# Replacements in a nanobody against a Burkholderiales transcriptional regulator

A lone tryptophan sits on a helix of the target, a Burkholderiales transcriptional regulator, within the site facing a nanobody binder. All structures and outcomes below are a model's predictions, plausible but untested by experiment.

Target: MINMSTQTSTFDAQGIPSGFGQRLKEERKRLKFSQESFATIGGVKRLAQLQYESEASTPTVRYLSAIGAAGVDLSYLLFGMKTQSGTISPEKQEQIESRAFEWVEECANARQDGKLSAEMRRFLYQMIKGVLIQIELGKYPANFDIDLLKTQQIASLGKG

Starting binder: QVQLVESGGGLVQAGGSLRLSCAASGSTYFTISKGWYRQAPGKQRELVATIIFNFLIDYADSVKGRFTISRDNAKNTVYLQMNSLKPEDTAVYYCRHRLLTLGGSDDYWGQGTQVTVSS

Folding the sequences together gives this model.
């Protein structure tokens, strides 16, 4: 299992996005889960869930994928940018999916050994596709930088 | 339009250290990767270190254990800490950002900063 925070393919020491724990708690409550039931969905024990919500430890890609499948808005969790539903033509959907696959391959090719695990490929694909969909819907600016937006998100967390 | 400006290069004796900085300015884009590349005279540009999707960190074998990539999100700045420098590390070092777009230009390079390691 790849751990996003503690192996050679990691968040760096500043890798937990600021506000991650609060947004995780918000999403859990929005979906009406207790810490214990949500931890079970994520494949961890309650203590680990408490540590994630307090930002005392970093979750794995497996955990993030599992809670995303249960309805957590991963883009909001990781980037502070809520997703919105909308209609995308089948042609644009196909273009977005093709583009997401291309970027996953480029991520792999930027690695020293040219490899990404299937679990990491699936996670990256879903995250990149989600961002591209939101750009197409006009909800994310086409030129936003996650790092700059996270800084701005700290300042704007109480707005709405 | 994104502008990337490297700094921190210079002349250093073997065994010494340098810290390179890459400040990004201009329009913000969703950044897929940030990295450092280098090109020695007569050689092809090669990867040194990269941060992919803000969390996958990788290094060329030749620098692993000696170089550390890091970032300061508030300053939109990426760093390369280079320790135990060797004459073989002499090169122009370039910062690279790859930005996610639906179909436009997504690849940006700085102008480079010279690192010279003398024996």
């Amino acid at each position: 299992m790849i751990n996003m925070s503690t192996q050679t393919s990691t968040f760096d020491a500043q890798g937990i996005p600021s506000g991650f724990g609060q947004r995780l708690k918000e999403e859990r409550k929005r979906l009406k889960f207790s810490q214990e039931s949500f931890a079970t969905i994520g494949g961890v024990k309650r203590l680990a869930q408490l540590q994630y919500e307090s930002e005392a430890s970093t979750p794995t890609v497996r955990y993030l994928s599992a809670i995303g499948a249960a309805g957590v808005d991963l883009s909001y969790l990781l980037f502070g940018m809520k997703t919105q539903s909308g209609t995308i033509s089948p042609e644009k959907q196909e273009q977005i999916e093709s583009r997401a696959f291309e970027w996953v391959e480029e991520c792999a090719n930027a690695r020293q050994d040219g490899k990404l695990s299937a679990e990491m490929r699936r996670f990256l694909y879903q995250m990149i596709k989600g961002v591209l969909i939101q750009i197409e819907l006009g909800k994310y600016p086409a030129n936003f930088d996650i790092d700059l937006l996270k800084t701005q998100q700290i300042a704007s967390l109480g707005k709405g | 339009q994104v502008q990337l400006v490297e700094s921190g290069g210079g002349l250093v004796q073997a065994g010494g250290s340098l810290r390179l900085s890459c400040a990004a300015s201009g329009s913000t884009y969703f950044t897929i990767s940030k990295g450092w590349y280098r090109q020695a005279p007569g050689k092809q540009r090669e990867l040194v270190a990269t941060i992919i999707f803000n969390f996958l960190i990788d290094y060329a074998d030749s620098v692993k254990g000696r170089f550390t990539i890091s970032r300061d999100n508030a300053k939109n700045t990426v760093y390369l800490q280079m320790n135990s420098l060797k004459p073989e590390d002499t090169a122009v070092y370039y910062c690279r950002h790859r930005l996610l777009t639906l179909g436009g230009s997504d690849d940006y390079w700085g102008q480079g900063t010279q690192v010279t390691v003398s024996s």

Numbering is sequential along each chain, without an antibody scheme. Residues are the binder's unless marked as the target's. Each candidate is made from and compared with the reference, the best design so far.

## F to I at position 30, T to Q at position 101

What do these CDR1 and CDR3 replacements do?

Prediction: The effect is about neutral, and the reference stays. Both positions keep their backbone hydrogen bonds, which may explain why I30 can give up the ring's packing against target F79, V131 and I146.

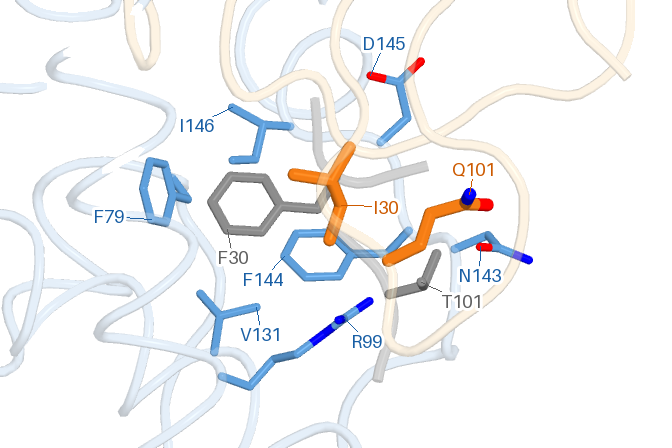
F to I at position 30 and T to Q at 101 appear (old gray, new orange) with target R99 and F144 (blue). Here and below, any dashes link polar atoms that lie close in one sampled model; the text counts only contacts that most of the models share.

## Y to L at position 29, F to N at position 53

How does replacing two aromatics fare?

Prediction: The calculation strongly disfavors it. No reliable pose emerges. F53 in CDR2 lay against target F79, L124, M127 and I128, a hydrophobic patch probably ill suited to asparagine, though position 29 may contribute.

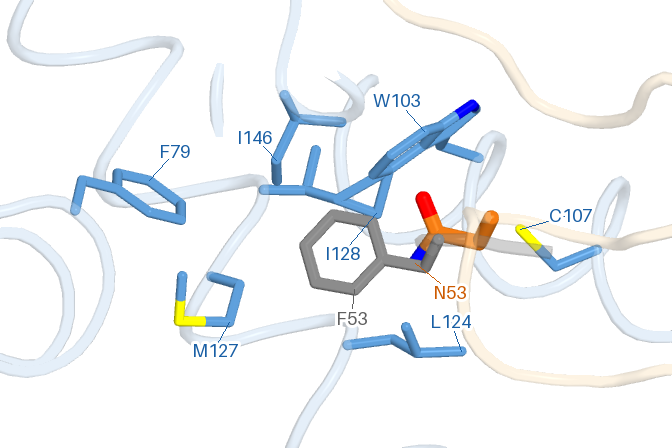
F to N at position 53 is shown with target F79 and M127.

## I to L at position 32, L to F at position 102

Are these hydrophobic residues interchangeable?

Prediction: The candidate is computed to be unfavorable. Position 32 trades target W103 and I128 for C107, while position 102 leaves target I96 and L132. Shape seems to matter alongside hydrophobicity.

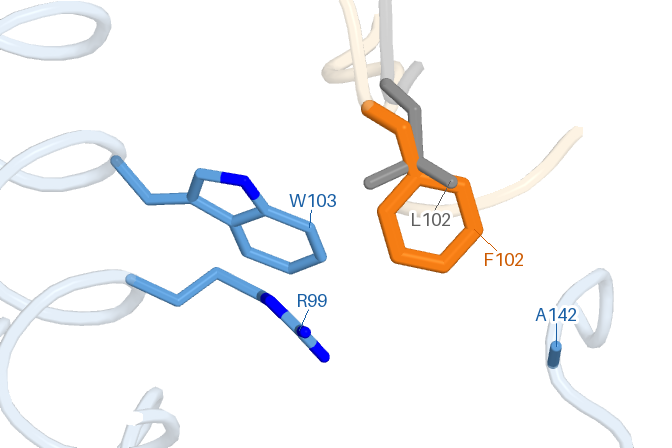
L to F at position 102 is overlaid on the new pose near target R99.

## L to I at position 102, D to Y at position 106

What follows from changing CDR3 alone?

Prediction: The effect is negative. Position 102 moves from target I96 and L132 to I135, and tyrosine cannot keep D106's salt bridge to target R99. Either could be responsible.

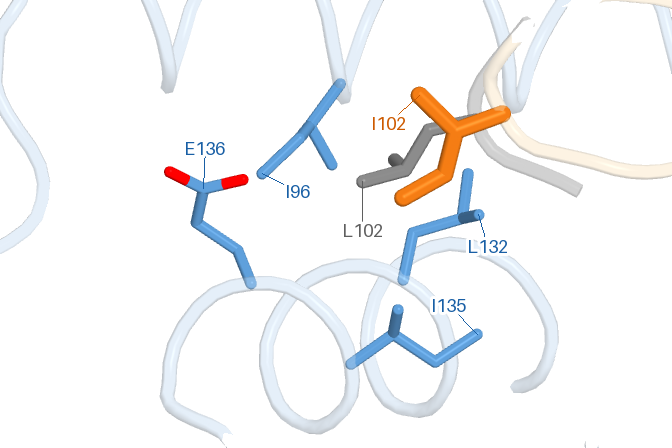
L to I at position 102 appears with target I96 and I135.

## S to Y at position 27, I to W at 52, R to S at 98, D to S at 106

What if all three loops change?

Prediction: Binding is less likely, by the model. W52 reaches target L124, but the serines forfeit salt bridges to target E106 and R99, and the binder shifts.

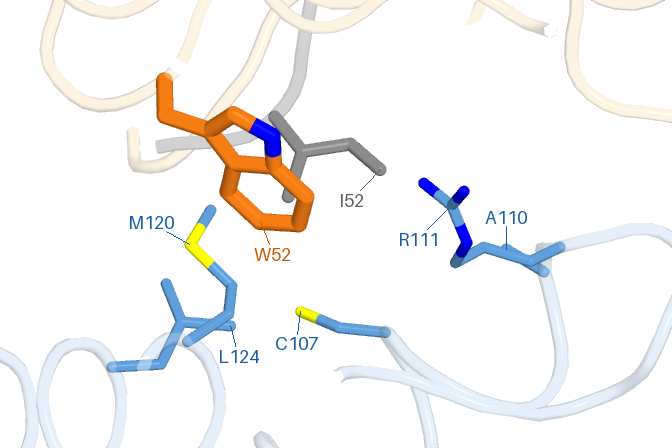
I to W at position 52 appears with target C107 and L124.

## S to I at position 33, L to F at 56, I to T at 57, D to S at 58

How do these CDR1 and CDR2 replacements fare?

Prediction: They are strongly favored by the calculation, and all four enter the reference. Where S33 had no steady contact, I33 meets target W103, E106, C107 and A110. L56 only grazed the surface, whereas F56 nestles against target F11, V61, M120, F123 and L124.

T57 still touches target D12. S58 loses a salt bridge to target R111 but removes a like charge near target D113. Added hydrophobic burial plausibly drives the gain, although no replacement is isolated.

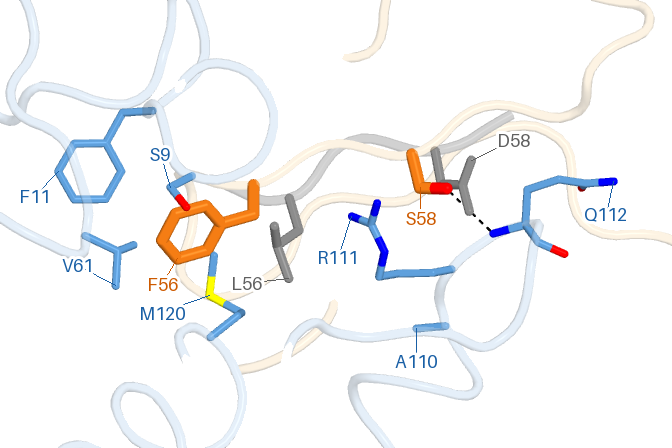
L to F at position 56 and D to S at 58 appear with target V61, R111 and M120.

## F to N at position 53, L to W at position 100

What if one ring is removed and another added?

Prediction: The effect is strongly negative. The model cannot place the binder confidently. Asparagine again removes F53's hydrophobic bulk, and tryptophan may crowd L100's place beside target W103, I128, V131 and L132.

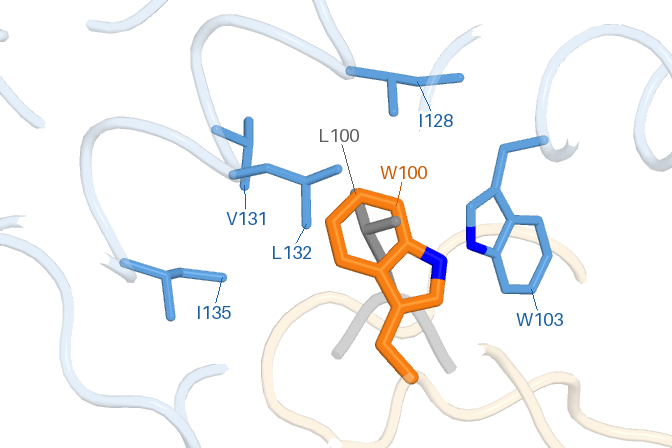
L to W at position 100 is overlaid on the earlier pose near target W103.

## Y to E at position 29, F to N at position 53

How do two polar replacements fare?

Prediction: This candidate is far less likely to bind, by the model. Its pose is uncertain. Y29 had touched target A142 and N143, but suspicion falls on N53, common to three strongly disfavored candidates though never tried alone.

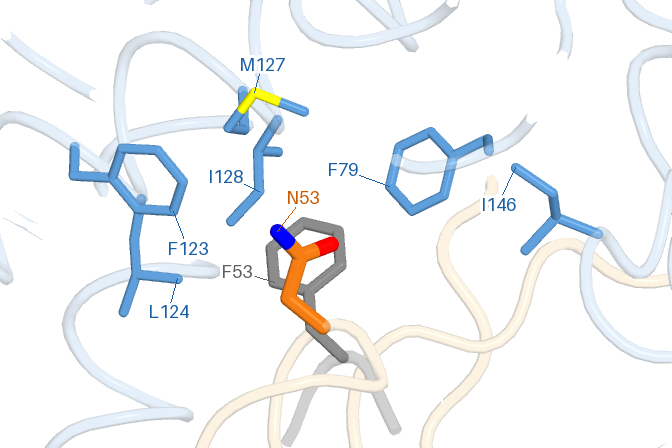
F to N at position 53 appears with target L124 and I128.

## I to Q at position 32, I to L at 51, Y to K at 59, L to I at 99

What comes of this combination?

Prediction: It is computed to be very unfavorable. Polar Q32 loses isoleucine's packing against target W103, C107 and I128. That is the likeliest cause, since the other three positions only skim the target before and after.

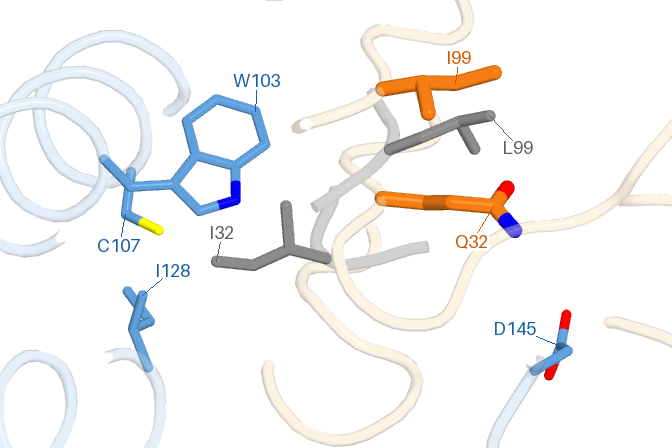
I to Q at position 32 and L to I at 99 appear with target W103.

## F to Y at position 53, F to K at position 56

How does CDR2 take a hydroxyl and a charge?

Prediction: The pair is strongly disfavored. The pose moves, and Y53 retains only target F79 from its patch. K56 loses most of the ring's contacts and approaches target R111, which probably repels it.

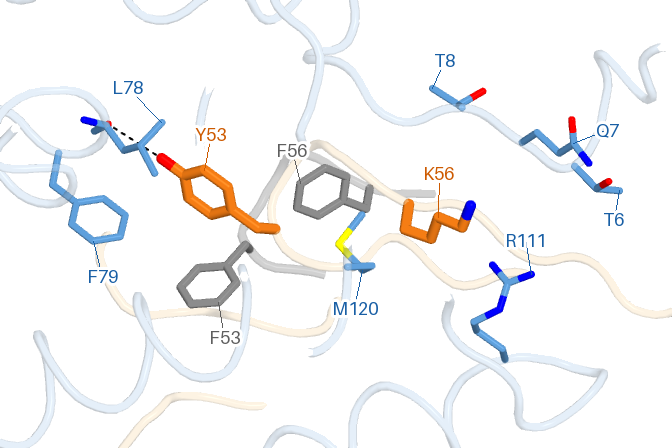
F to Y at position 53 and F to K at 56 appear with target F79 and R111.

## K to G at position 34, S to R at position 58

What does relocating a positive charge do?

Prediction: The calculation disfavors it. R58 touches target R111 and Q112, and position 34 has no steady contact either way. The cost may be indirect, as the binder shifts and F30 leaves target V131.

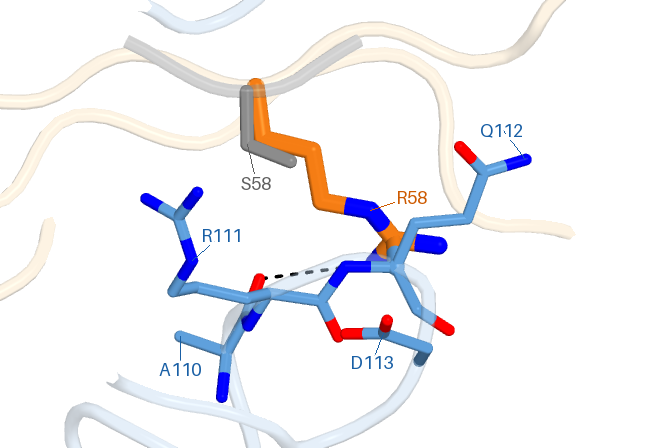
S to R at position 58 appears with target R111 and Q112.

## F to Y at position 56, R to Y at position 98

How do two tyrosines fare?

Prediction: Their effect is negative. Y56 hydrogen-bonds to target R111 but leaves target F11, V61, F123 and L124, perhaps because its hydroxyl resists burial. Y98 still meets target W103 but lacks the salt bridge to target E106.

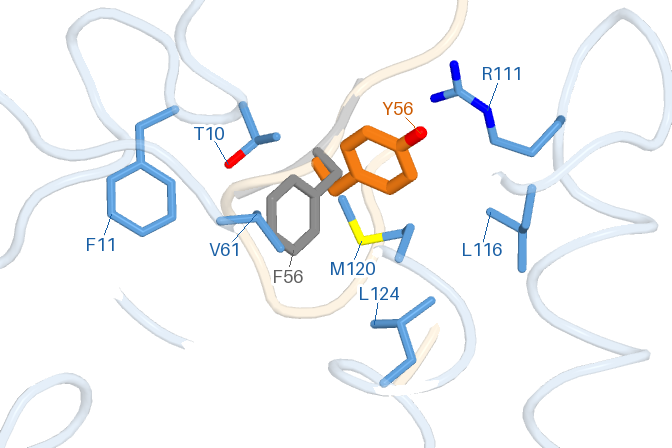
F to Y at position 56 appears with target R111 and M120.

## I to W at position 52, F to E at position 56

What if CDR2 gains an indole and an acid?

Prediction: Modelled binding becomes far less likely. No dependable pose is available to explain why, but a carboxylate would probably be costly in F56's hydrophobic surroundings.

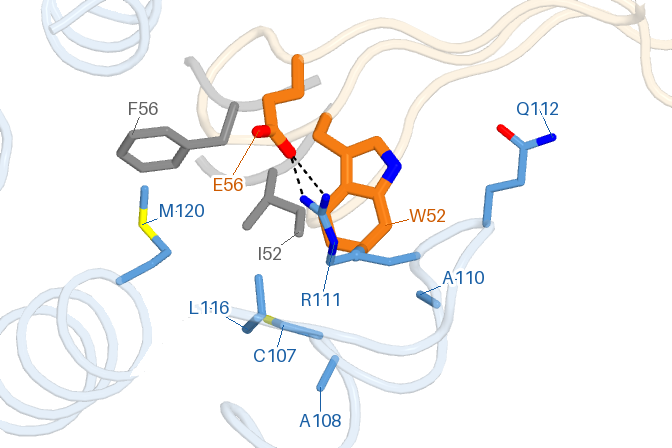
I to W at position 52 and F to E at 56 appear with target C107 and M120.

## I to T at position 32, I to L at 33, L to R at 102, G to S at 103

How do CDR1 and CDR3 respond?

Prediction: The computed result is very unfavorable. The binder's placement is unresolved. Disturbing both isoleucines beside target W103 and C107 is one possible cause.

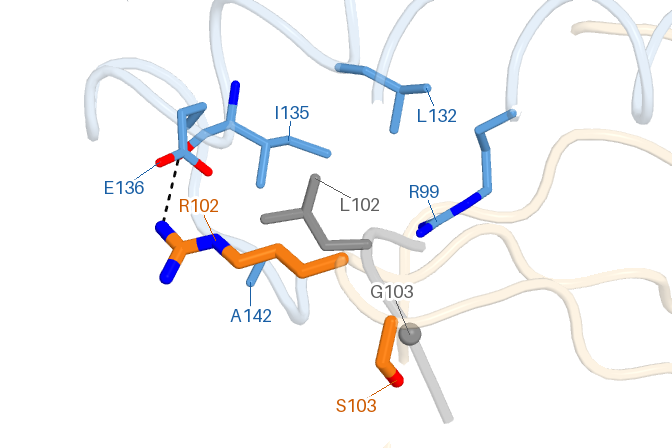
L to R at position 102 and G to S at 103 appear with target R99 and E136.

## T to S at position 28, F to W at 30, I to R at 52, L to I at 102

What is the net effect here?

Prediction: It is strongly negative. W30 spreads over more target residues than F30, R52 still touches target C107, and S58 loses its hydrogen bond to target Q112. These contacts do not explain so large a drop.

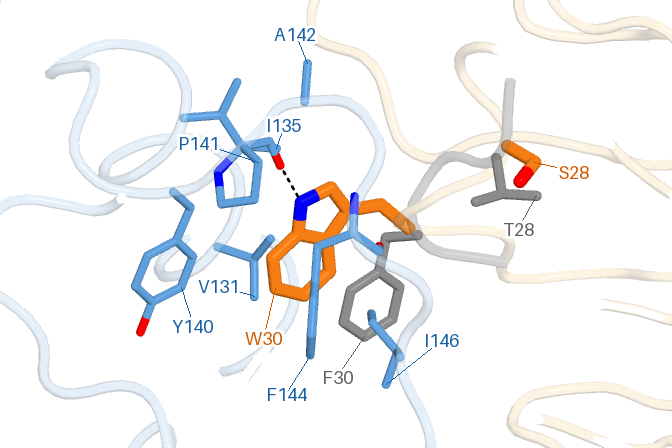
T to S at position 28 and F to W at 30 appear with target Y140 and F144.

## I to R at position 51, I to L at 52, F to I at 55, T to S at 57

What do four CDR2 replacements do together?

Prediction: Little changes, so the reference stays. L52 keeps target C107, I55 exchanges the ring's contacts for target L78, and S57 leaves target D12. These positions appear fairly tolerant.

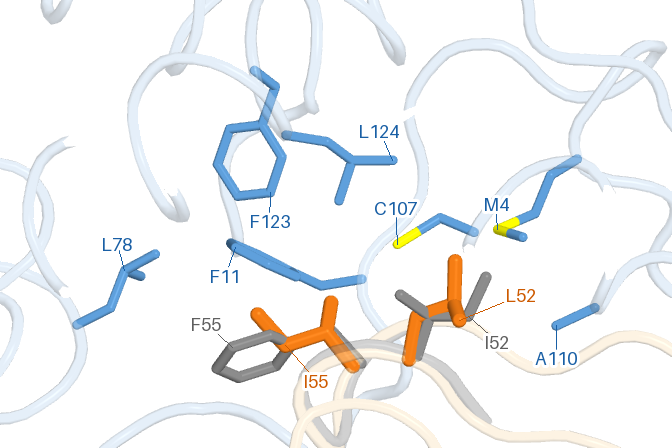
I to L at position 52 and F to I at 55 appear with target L78 and C107.

## L to P at position 100, D to Y at position 106

How does CDR3 take proline and tyrosine?

Prediction: The pair is computed to be favorable and joins the reference. P100 keeps target W103 and L132 while releasing I128 and V131. In the shifted pose, F53 gains target V131, and L102 gains target Q95 and I96. Y106 loses aspartate's contact with target W103. Proline may usefully restrain the loop, but neither replacement is tested alone.

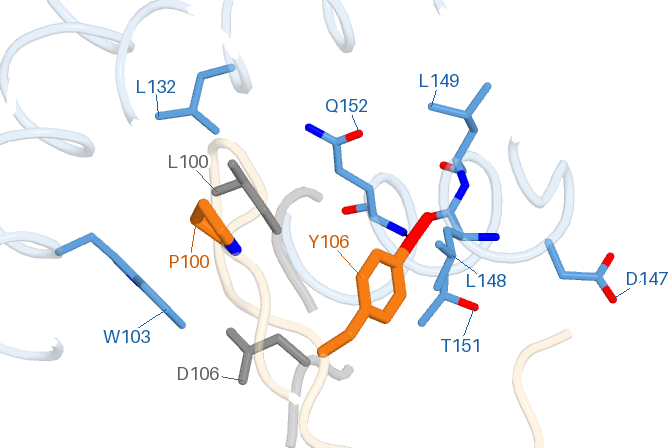
L to P at position 100 and D to Y at 106 appear with target W103 and L132.

## What this target wants

This last candidate is the best overall, strongly favored over the start and with a confidently predicted interface. It carries I33, F56, T57, S58, P100 and Y106.

Final binder: QVQLVESGGGLVQAGGSLRLSCAASGSTYFTIIKGWYRQAPGKQRELVATIIFNFFTSYADSVKGRFTISRDNAKNTVYLQMNSLKPEDTAVYYCRHRLPTLGGSYDYWGQGTQVTVSS

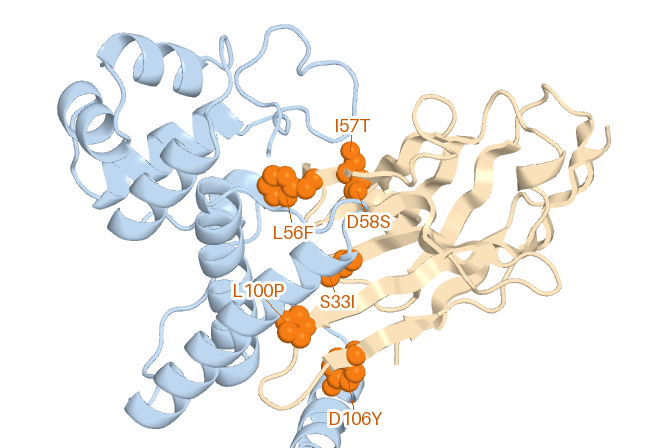
The final complex shows the target in pale blue, the binder in pale orange and replaced side chains as orange spheres.

The predictions favor phenylalanines at binder positions 53 and 56, covering the hydrophobic surface around target F79, F123, L124 and I128. Around target W103, they favor isoleucines at 32 and 33, with arginine at 98 pairing with target E106. The preferred combination also has serine at 58, proline at 100 and leucine at 102.

They disfavor candidates with polar or charged side chains at 32, 53 or 56, even tyrosine at the latter two, and extra contacts from a tryptophan do not ensure a gain. Because replacements always come in groups, each single-position preference remains an inference.